# Designing a minibinder against a KEOPS complex component from a Thermoplasmatales archaeon

The target is a KEOPS complex component from a Thermoplasmatales archaeon, and the binder is an 80-residue minibinder.

Target sequence: MIIIGAKGKMRVEDAFRELKEFCERNSIIGQVFDADLVLGEEHLIVAYEHAKRAFEKGKNICKKIEMEMLLYAAGKRQINEAISLIGAKKEGRYAFFFYGEIEREKLTDFISSFGLKIDQKVIEFRKEKLKKIGISEKELSAIDEKFHKDLIFEKIALLDAIK

Starting binder sequence: SRKRGILMLELFYEKIEGEKNPILREFADALKKLVESAKANDREGIKKYVERAEEILDRAPDFLGPYGRRILDQSFKEVS

Predicted starting complex, target first:
Amino acid sequence: MIIIGAKGKMRVEDAFRELKEFCERNSIIGQVFDADLVLGEEHLIVAYEHAKRAFEKGKNICKKIEMEMLLYAAGKRQINEAISLIGAKKEGRYAFFFYGEIEREKLTDFISSFGLKIDQKVIEFRKEKLKKIGISEKELSAIDEKFHKDLIFEKIALLDAIK
Amino acid sequence: SRKRGILMLELFYEKIEGEKNPILREFADALKKLVESAKANDREGIKKYVERAEEILDRAPDFLGPYGRRILDQSFKEVS
């Protein structure tokens, strides 16, 4: 798995289509997220693992694993809600997720072709992201701060039981 | 503190109280009764419903992430 942070204004009309075509050409899985709602690399790794298990068990609700990954990363039952929450916007900070055999340089060249600047720091956990992803102030006040970044994993796990 | 334990159990209950999944229904019932017992200082009720909640988690833990059991266990300890 390769996770690449980037920022800026995308200089393409349809980044999702370009990403889909790039991944198909290279026989890899790829997805892009709003990094402001990404709580570190492990957040995306765990979301992918859940999506993979859903496909293996026939419990997936999306036709493609990279779309199912959006559900888990956002902790949402419906793909439209997941895209609205954690889906990449036209400008801002981005987390690109890739799975498969490919050189990192090819991935960074592709991302740079959107006019984005590589910046891995955008993916890092920050307390401000917790409320954006939907973790309530009540929950944060009741739980030791050392567990706050782990609350996303609880949201992801619960999704399997409520999806 | 007991107040914190109650709050955490109430927050978890709120996340699952409307769900149709039978395991979540069973766990929600145990949590509701545990919170009621804790608020009433009912020591036998607390013991009973902590044991019931723990039995459910031992049998069917897959709705929790890697830290969920630890968070709930701390809450059970706090209300006990």

All structures and binding outcomes described here are computed predictions; none has been measured.

## 1. p.Ser75Val

The substitution p.Ser75Val, in helix 4 of the binder, outperforms the starting design in silico, and the variant becomes the best design so far. Neither the old serine nor the new valine holds a steady contact with the target, so the modelled differences lie elsewhere. Binder Arg4 now lies against target Ile143 and forms a salt bridge with target Asp144, while binder Phe12 reaches target Glu154. In exchange, binder Leu24 leaves target Leu158, binder Pro66 leaves target Phe153, and the backbone hydrogen bond from binder Gly65 to target Glu154 disappears. The new charge pair may help, but the contacts don't show how position 75 would bring it about.

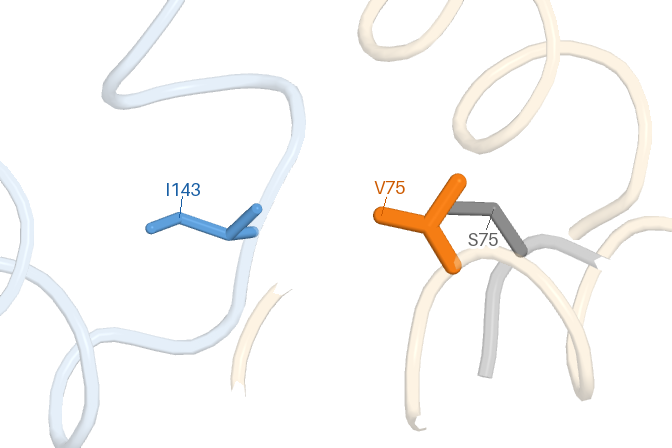
Close-up of p.Ser75Val, with the old side chain in gray, the new one in orange and target residue Ile143 in blue. Dashes in these pictures mark polar contacts in a single prediction; the text goes by what most predictions agree on, which may be fewer bonds.

## 2. p.Gly65Ala + p.Leu72Ala

This variant joins p.Gly65Ala, in the loop before helix 4, with p.Leu72Ala, within that helix. It underperforms the best design so far in silico and is not carried forward. Both original residues make only marginal contact with the target, Gly65 near Ala157 and Leu72 near Glu154, and both alanines lose even that. The larger changes involve other binder residues: Tyr67 gives up its hydrogen bond to target Glu42 and its contact with target Asp150, and Arg4 moves off target Ile143. Losing the polar contacts of Tyr67 is a plausible cause, but the two substitutions were made together and their effects can't be separated.

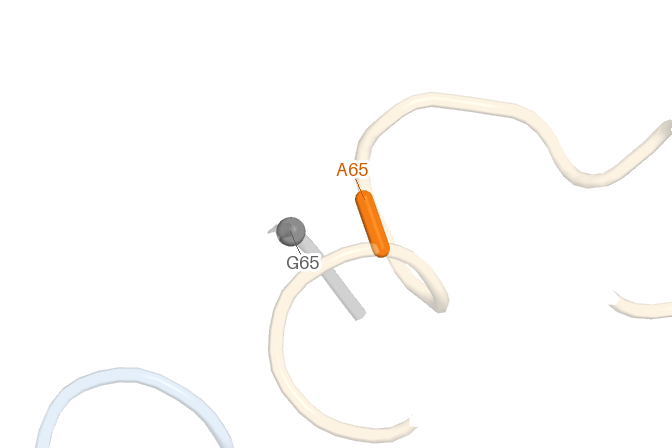
Close-up of p.Gly65Ala, where no target residue is close enough to be drawn.

## 3. p.Phe63Ile

Replacing the loop phenylalanine at binder position 63 with isoleucine gives a variant that is favored by the calculation, and it becomes the best design so far. Phe63 rests against target Leu158 and Ala161. Ile63 keeps the contact with Ala161 and forms a backbone-to-backbone hydrogen bond with Leu158. At the same time, binder Leu24 in helix 2 settles against Leu158. Isoleucine is smaller than phenylalanine, so it may leave room for Leu24 on this greasy patch while remaining hydrophobic itself.

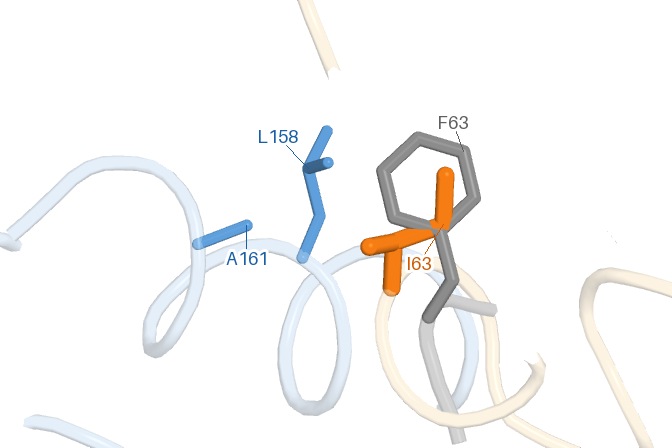
Close-up of p.Phe63Ile, with target residues Leu158 and Ala161.

## 4. p.Glu19Phe

With p.Glu19Phe, in the loop after helix 1, the variant is expected to be a weaker binder than the best design so far, which stays in place. Glu19 does two things in the model: it forms a salt bridge with target Arg77 and lies against target Ile162. Phe19 keeps only the second contact. Phenylalanine has no charge to offer Arg77, and that loss may contribute, although this substitution alone can't show how much the salt bridge matters.

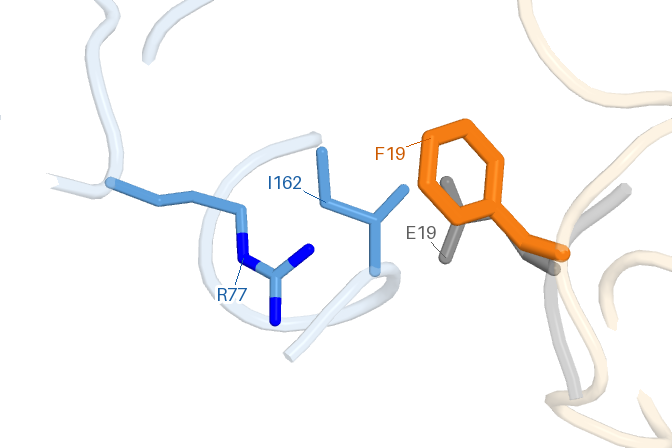
Close-up of p.Glu19Phe, with target residues Arg77 and Ile162.

## 5. p.Arg4Trp

The substitution p.Arg4Trp, near the start of helix 1, is strongly disfavored by the calculation, and the variant is dropped. In the best design so far, Arg4 lies along target residues Ser141, Ala142 and Ile143 and forms a salt bridge with target Asp144. Trp4 can't be placed reliably in the model, so its own contacts remain unknown. What is certain is that tryptophan carries no positive charge and can't replace the salt bridge with Asp144, which is a likely part of the large predicted drop.

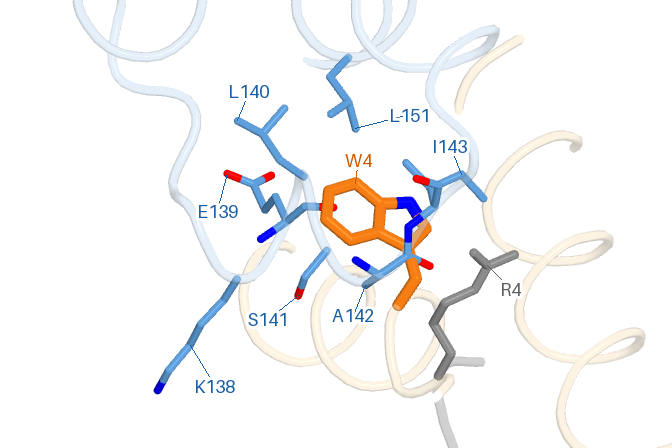
Close-up of p.Arg4Trp, laid onto the earlier design's pose, with nearby target residues including Ser141, Ala142 and Ile143.

## 6. p.Lys15Arg

Exchanging lysine for arginine at binder position 15, in helix 1, leaves predicted binding about level with the best design so far, and the substitution is not kept. Lys15 forms salt bridges with two target acids, Glu139 and Glu154. Arg15 retains the one with Glu154, loses the one with Glu139, and comes close to target Lys155, which has the same charge. Both side chains are positively charged and suit this acidic spot, which may be why the predicted change is so small.

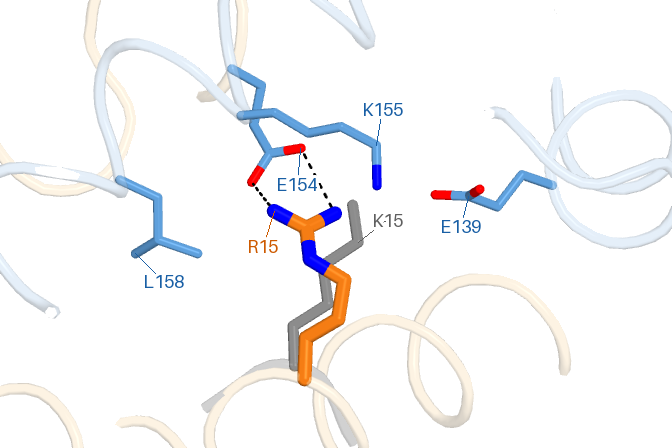
Close-up of p.Lys15Arg, with target residues Glu139, Glu154, Lys155 and Leu158.

## 7. p.Val75Phe

Here the valine at binder position 75, in helix 4, becomes phenylalanine, and the variant underperforms the best design so far in silico. It is set aside. Val75 only grazes target Ile143, whereas Phe75 makes full contact with it. The gain is local, however. Binder Arg4 loses its contacts with target Ser141, Ala142 and Ile143, keeping a foothold through a hydrogen bond from its side chain to the backbone of Ala142. The larger aromatic ring may be competing with Arg4 for the same small area of the target.

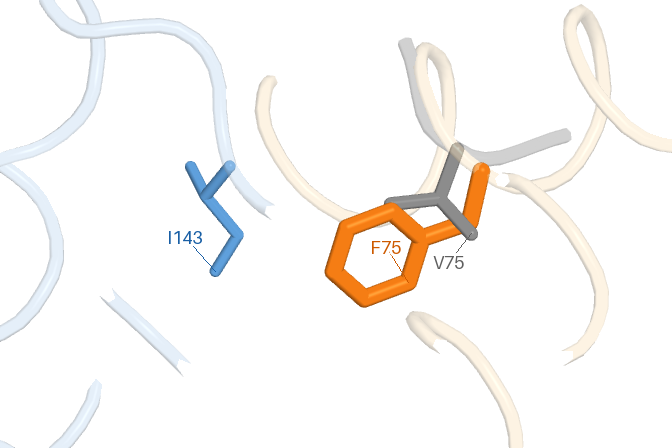
Close-up of p.Val75Phe, with target residue Ile143.

## 8. p.Glu19Lys

The substitution p.Glu19Lys reverses the charge at the loop position facing target Arg77, yet the calculation ranks the variant about equal to the best design so far. It is not carried forward. Lys19 still lies against target Ile162, but the salt bridge with Arg77 is gone, since two positive side chains can't form one. Nearby, binder Leu24 shifts from target Leu158 to Ile162, and binder Ile71 leaves target Phe147. Most of these changes look unfavorable, so the contacts don't explain why the predicted outcome holds steady. They do suggest that the salt bridge isn't decisive on its own.

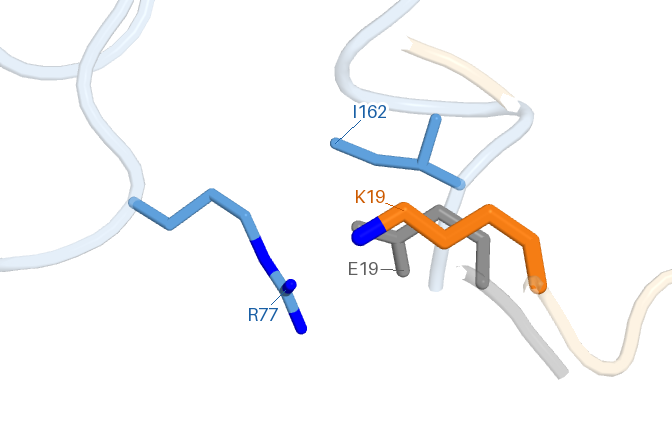
Close-up of p.Glu19Lys, with target residues Arg77 and Ile162.

## 9. p.Met8Ala + p.Phe27Leu

This variant combines p.Met8Ala, in helix 1, with p.Phe27Leu, in helix 2. It is expected to be a stronger binder than the best design so far and takes its place. Met8 sits against target Glu139, Ala142 and Ile143, while Ala8 only skims the last two. Position 27 has no steady target contact before or after. Elsewhere, binder Leu64 gains target Leu158, but binder Leu24 loses it, and binder Arg4 leaves Ser141 and Ile143. More contacts are lost than gained, so the contacts don't account for the improvement, and neither substitution can be given the credit.

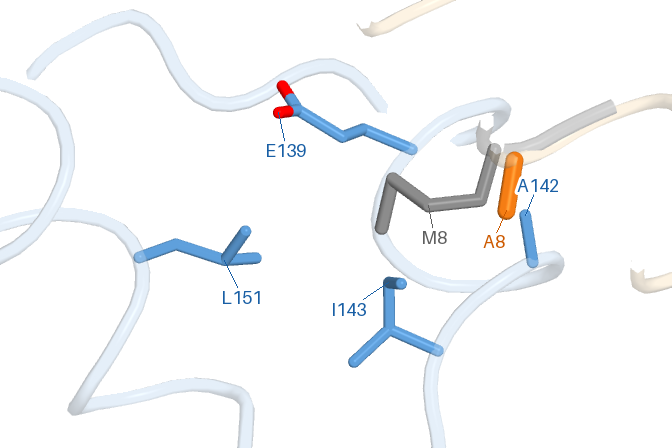
Close-up of p.Met8Ala, with target residues Glu139, Ala142, Ile143 and Leu151.

## 10. p.Ala8Leu

Putting leucine at binder position 8, in helix 1, makes the variant underperform by a wide margin in silico, and Ala8 stays. Leu8 touches the target more than Ala8 does, lying firmly against target Ala142 and Ile143, where alanine has only a light touch. Meanwhile, binder Phe12, further along the same helix, loses its contact with target Leu158. Leucine is much larger than alanine, and its extra bulk may disturb how helix 1 sits on the target.

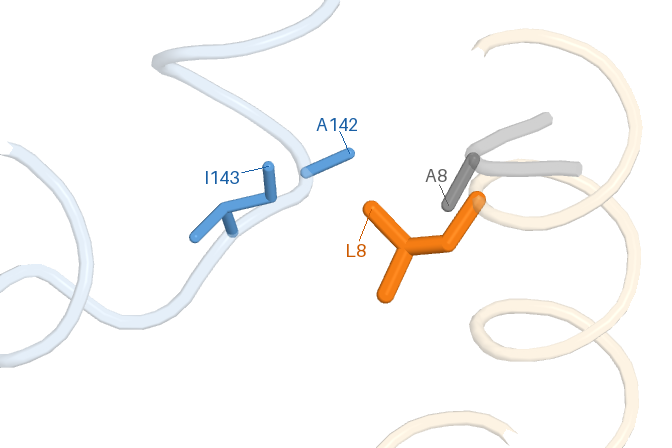
Close-up of p.Ala8Leu, with target residues Ala142 and Ile143.

## 11. p.Lys15Arg

The substitution p.Lys15Arg returns, now in the background that carries Ala8 and Leu27. Once more the predicted outcome is about the same as for the best design so far, and Lys15 remains. Lysine bridges target Glu139 and Glu154, while arginine pairs only with Glu154. The shared positive charge is again the simplest explanation for so little change, with one acidic partner kept in either case.

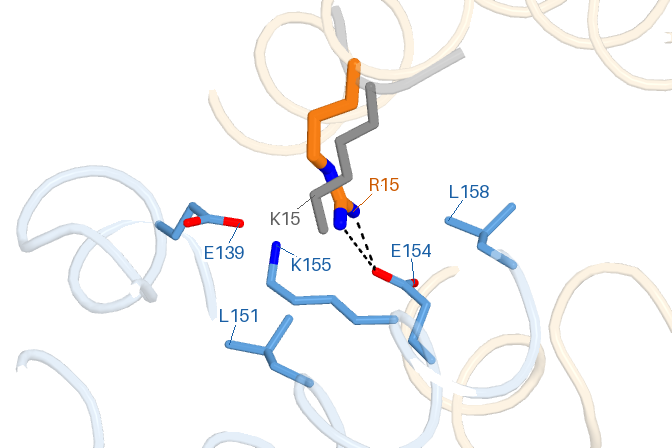
Close-up of p.Lys15Arg in the newer background, with target residues including Glu139, Glu154 and Lys155.

## 12. p.Glu44Ala

Changing Glu44 to alanine in helix 3 of the binder makes no real difference to predicted binding, and the substitution is not kept. Neither side chain has a steady contact with the target, and no contact changes elsewhere. A position this far from the interface has little direct means of affecting the modelled binding, even when a charge is removed.

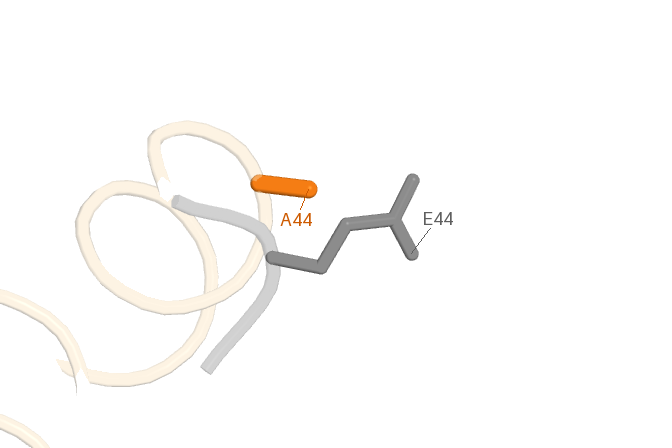
Close-up of p.Glu44Ala, where no target residue is close enough to be drawn.

## 13. p.Lys15His + p.Gln74Ile

This variant pairs p.Lys15His, in helix 1, with p.Gln74Ile, in helix 4, and is disfavored by the calculation. The best design so far is unchanged. Lys15 holds salt bridges with target Glu139 and Glu154; His15 has neither and only brushes target Leu158 and Ile162. Ile74 lies against target Phe147 just as Gln74 does, though neighboring binder Ile71 loses that same phenylalanine. Histidine is largely uncharged at neutral pH, so the missing salt bridges are a plausible cause, but the pairing leaves the share of each substitution open.

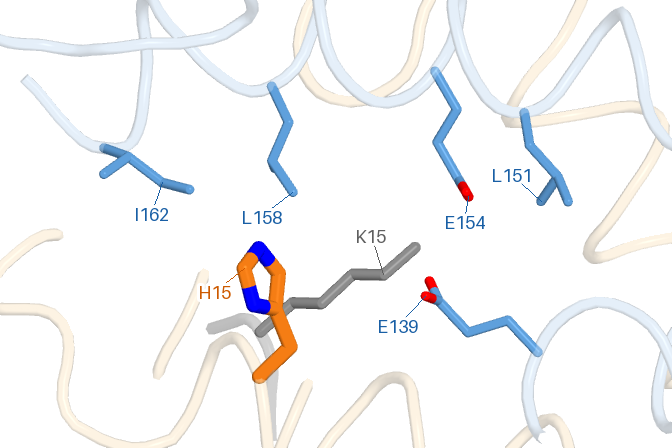
Close-up of p.Lys15His, with target residues including Glu139, Glu154, Leu158 and Ile162.

## 14. p.Gly68Lys

The substitution p.Gly68Lys, early in helix 4, is expected to give a far weaker binder, and Gly68 is retained. On paper the lysine looks well matched: glycine has only a faint contact with target Glu154, whereas Lys68 lies against that residue and forms a salt bridge with it. Yet binder Phe12 loses target Leu158, and binder Ile71 loses target Leu151. Glycine has no side chain, so a long one here may push neighboring hydrophobic contacts out of place, at a cost the new charge pair doesn't cover.

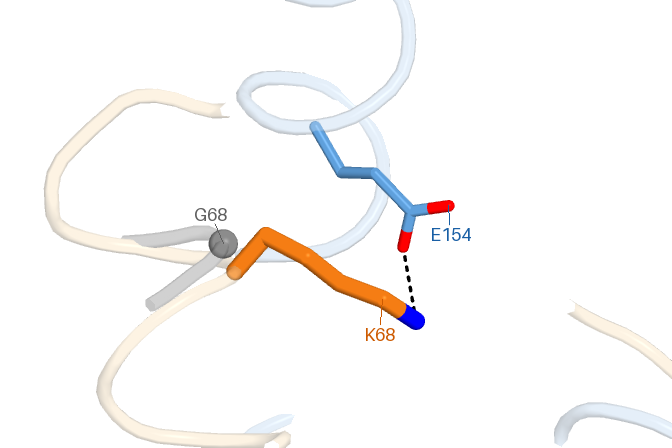
Close-up of p.Gly68Lys, with target residue Glu154.

## 15. p.Ala8Val + p.Glu19Asp

Two binder positions change together here, p.Ala8Val in helix 1 and p.Glu19Asp in the following loop. The variant falls far below the best design so far in silico and is not kept. Ala8 lightly touches target Ala142 and Ile143, and Glu19 pairs with target Arg77 while resting against target Ile162. Neither Val8 nor Asp19 is placed with confidence, so their new contacts can't be described. Valine is bulkier than alanine, and aspartate is shorter than glutamate; either could matter, and the result doesn't say which.

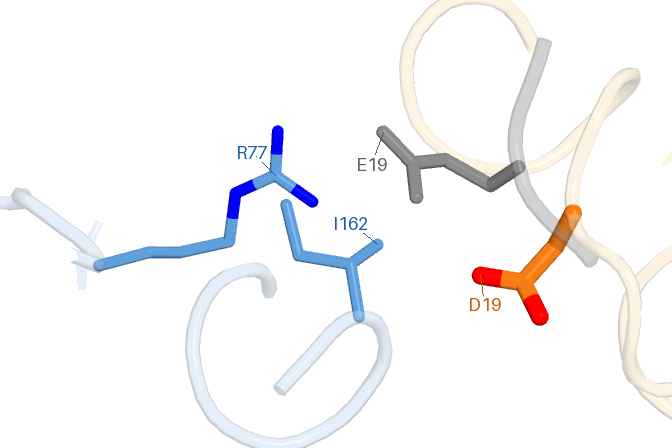
Close-up of p.Glu19Asp, with target residues Arg77 and Ile162.

## 16. p.Glu19Tyr

With tyrosine at binder position 19, the variant performs about as well in silico as the best design so far, and Glu19 stays. Tyr19 keeps the contact with target Ile162 but can't form the salt bridge with target Arg77. Around it, binder Leu24 gains target Leu158 while binder Phe12 loses it. That even trade on one hydrophobic residue, together with the retained Ile162 contact, may offset the missing charge pair.

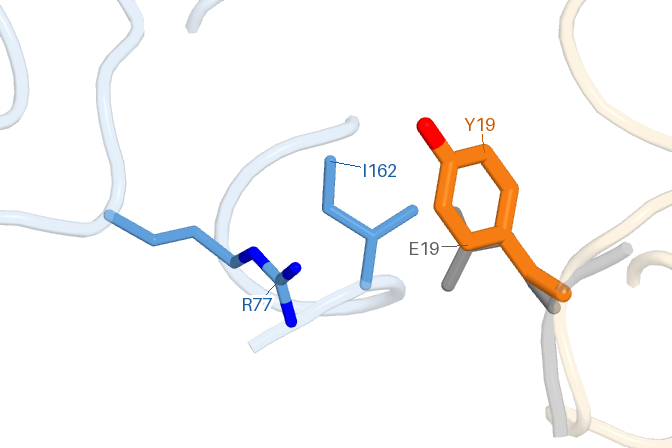
Close-up of p.Glu19Tyr, with target residues Arg77 and Ile162.

## The final design

The overall best is the variant reached with p.Met8Ala + p.Phe27Leu, which also carries p.Phe63Ile and p.Ser75Val. It is predicted to be a far stronger binder than the starting design, and its modelled interface is confident.

Final binder sequence: SRKRGILALELFYEKIEGEKNPILRELADALKKLVESAKANDREGIKKYVERAEEILDRAPDILGPYGRRILDQVFKEVS

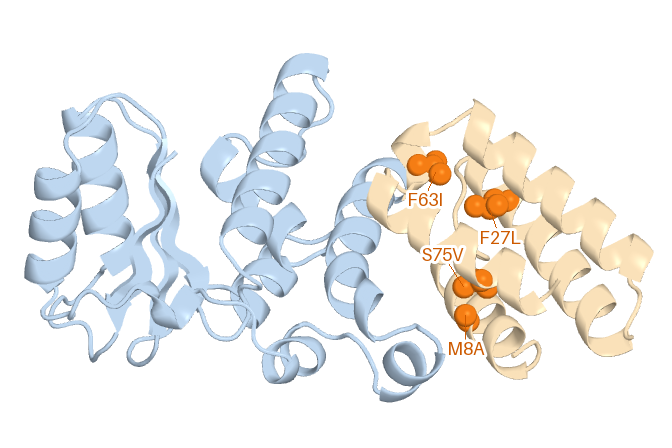
The whole final complex, with the target in pale blue, the binder in pale orange and the side chains that differ from the start as orange spheres.

## What this target wants from a binder

The predictions favor a binder that lays helix 1 and helix 4 across the target's hydrophobic surface and places charges at its edges. From helix 1, Leu7, Leu11, Phe12 and Ile16 supply hydrophobic contacts, notably with target Ala142 and Leu158. Leu24, Ile63 and Leu64 extend that greasy contact over target Leu158 and Ala161. From helix 4, Tyr67, Ile71 and Gln74 cover target residues around Phe147, Asp150 and Phe153, and Tyr67 also hydrogen-bonds to target Glu42.

Charge matters most clearly at two binder positions. Position 4 favors arginine, which pairs with target Asp144; tryptophan is predicted to be far worse. Position 15 favors a positive side chain facing target Glu139 and Glu154, with lysine and arginine about equal. Histidine came out worse there, though alongside another change. Arg70 also pairs with target Asp150, but no substitution tested it.

Position 19 is less clear-cut. Glutamate pairs with target Arg77, yet lysine and tyrosine do about as well without that salt bridge, while phenylalanine does worse. Contact with target Ile162 is common to all four, so it can't explain the difference.

Size is the main thing to watch. Position 8 favors alanine: leucine is far worse, and valine appeared in a variant that also failed badly, though with a second change. Position 68 favors glycine over lysine, despite the extra salt bridge. Position 75 favors valine over both serine and phenylalanine. In several of these variants, a larger side chain gains its own contact while neighbors lose theirs, so a new contact is worth little in these predictions if it disturbs the surrounding fit.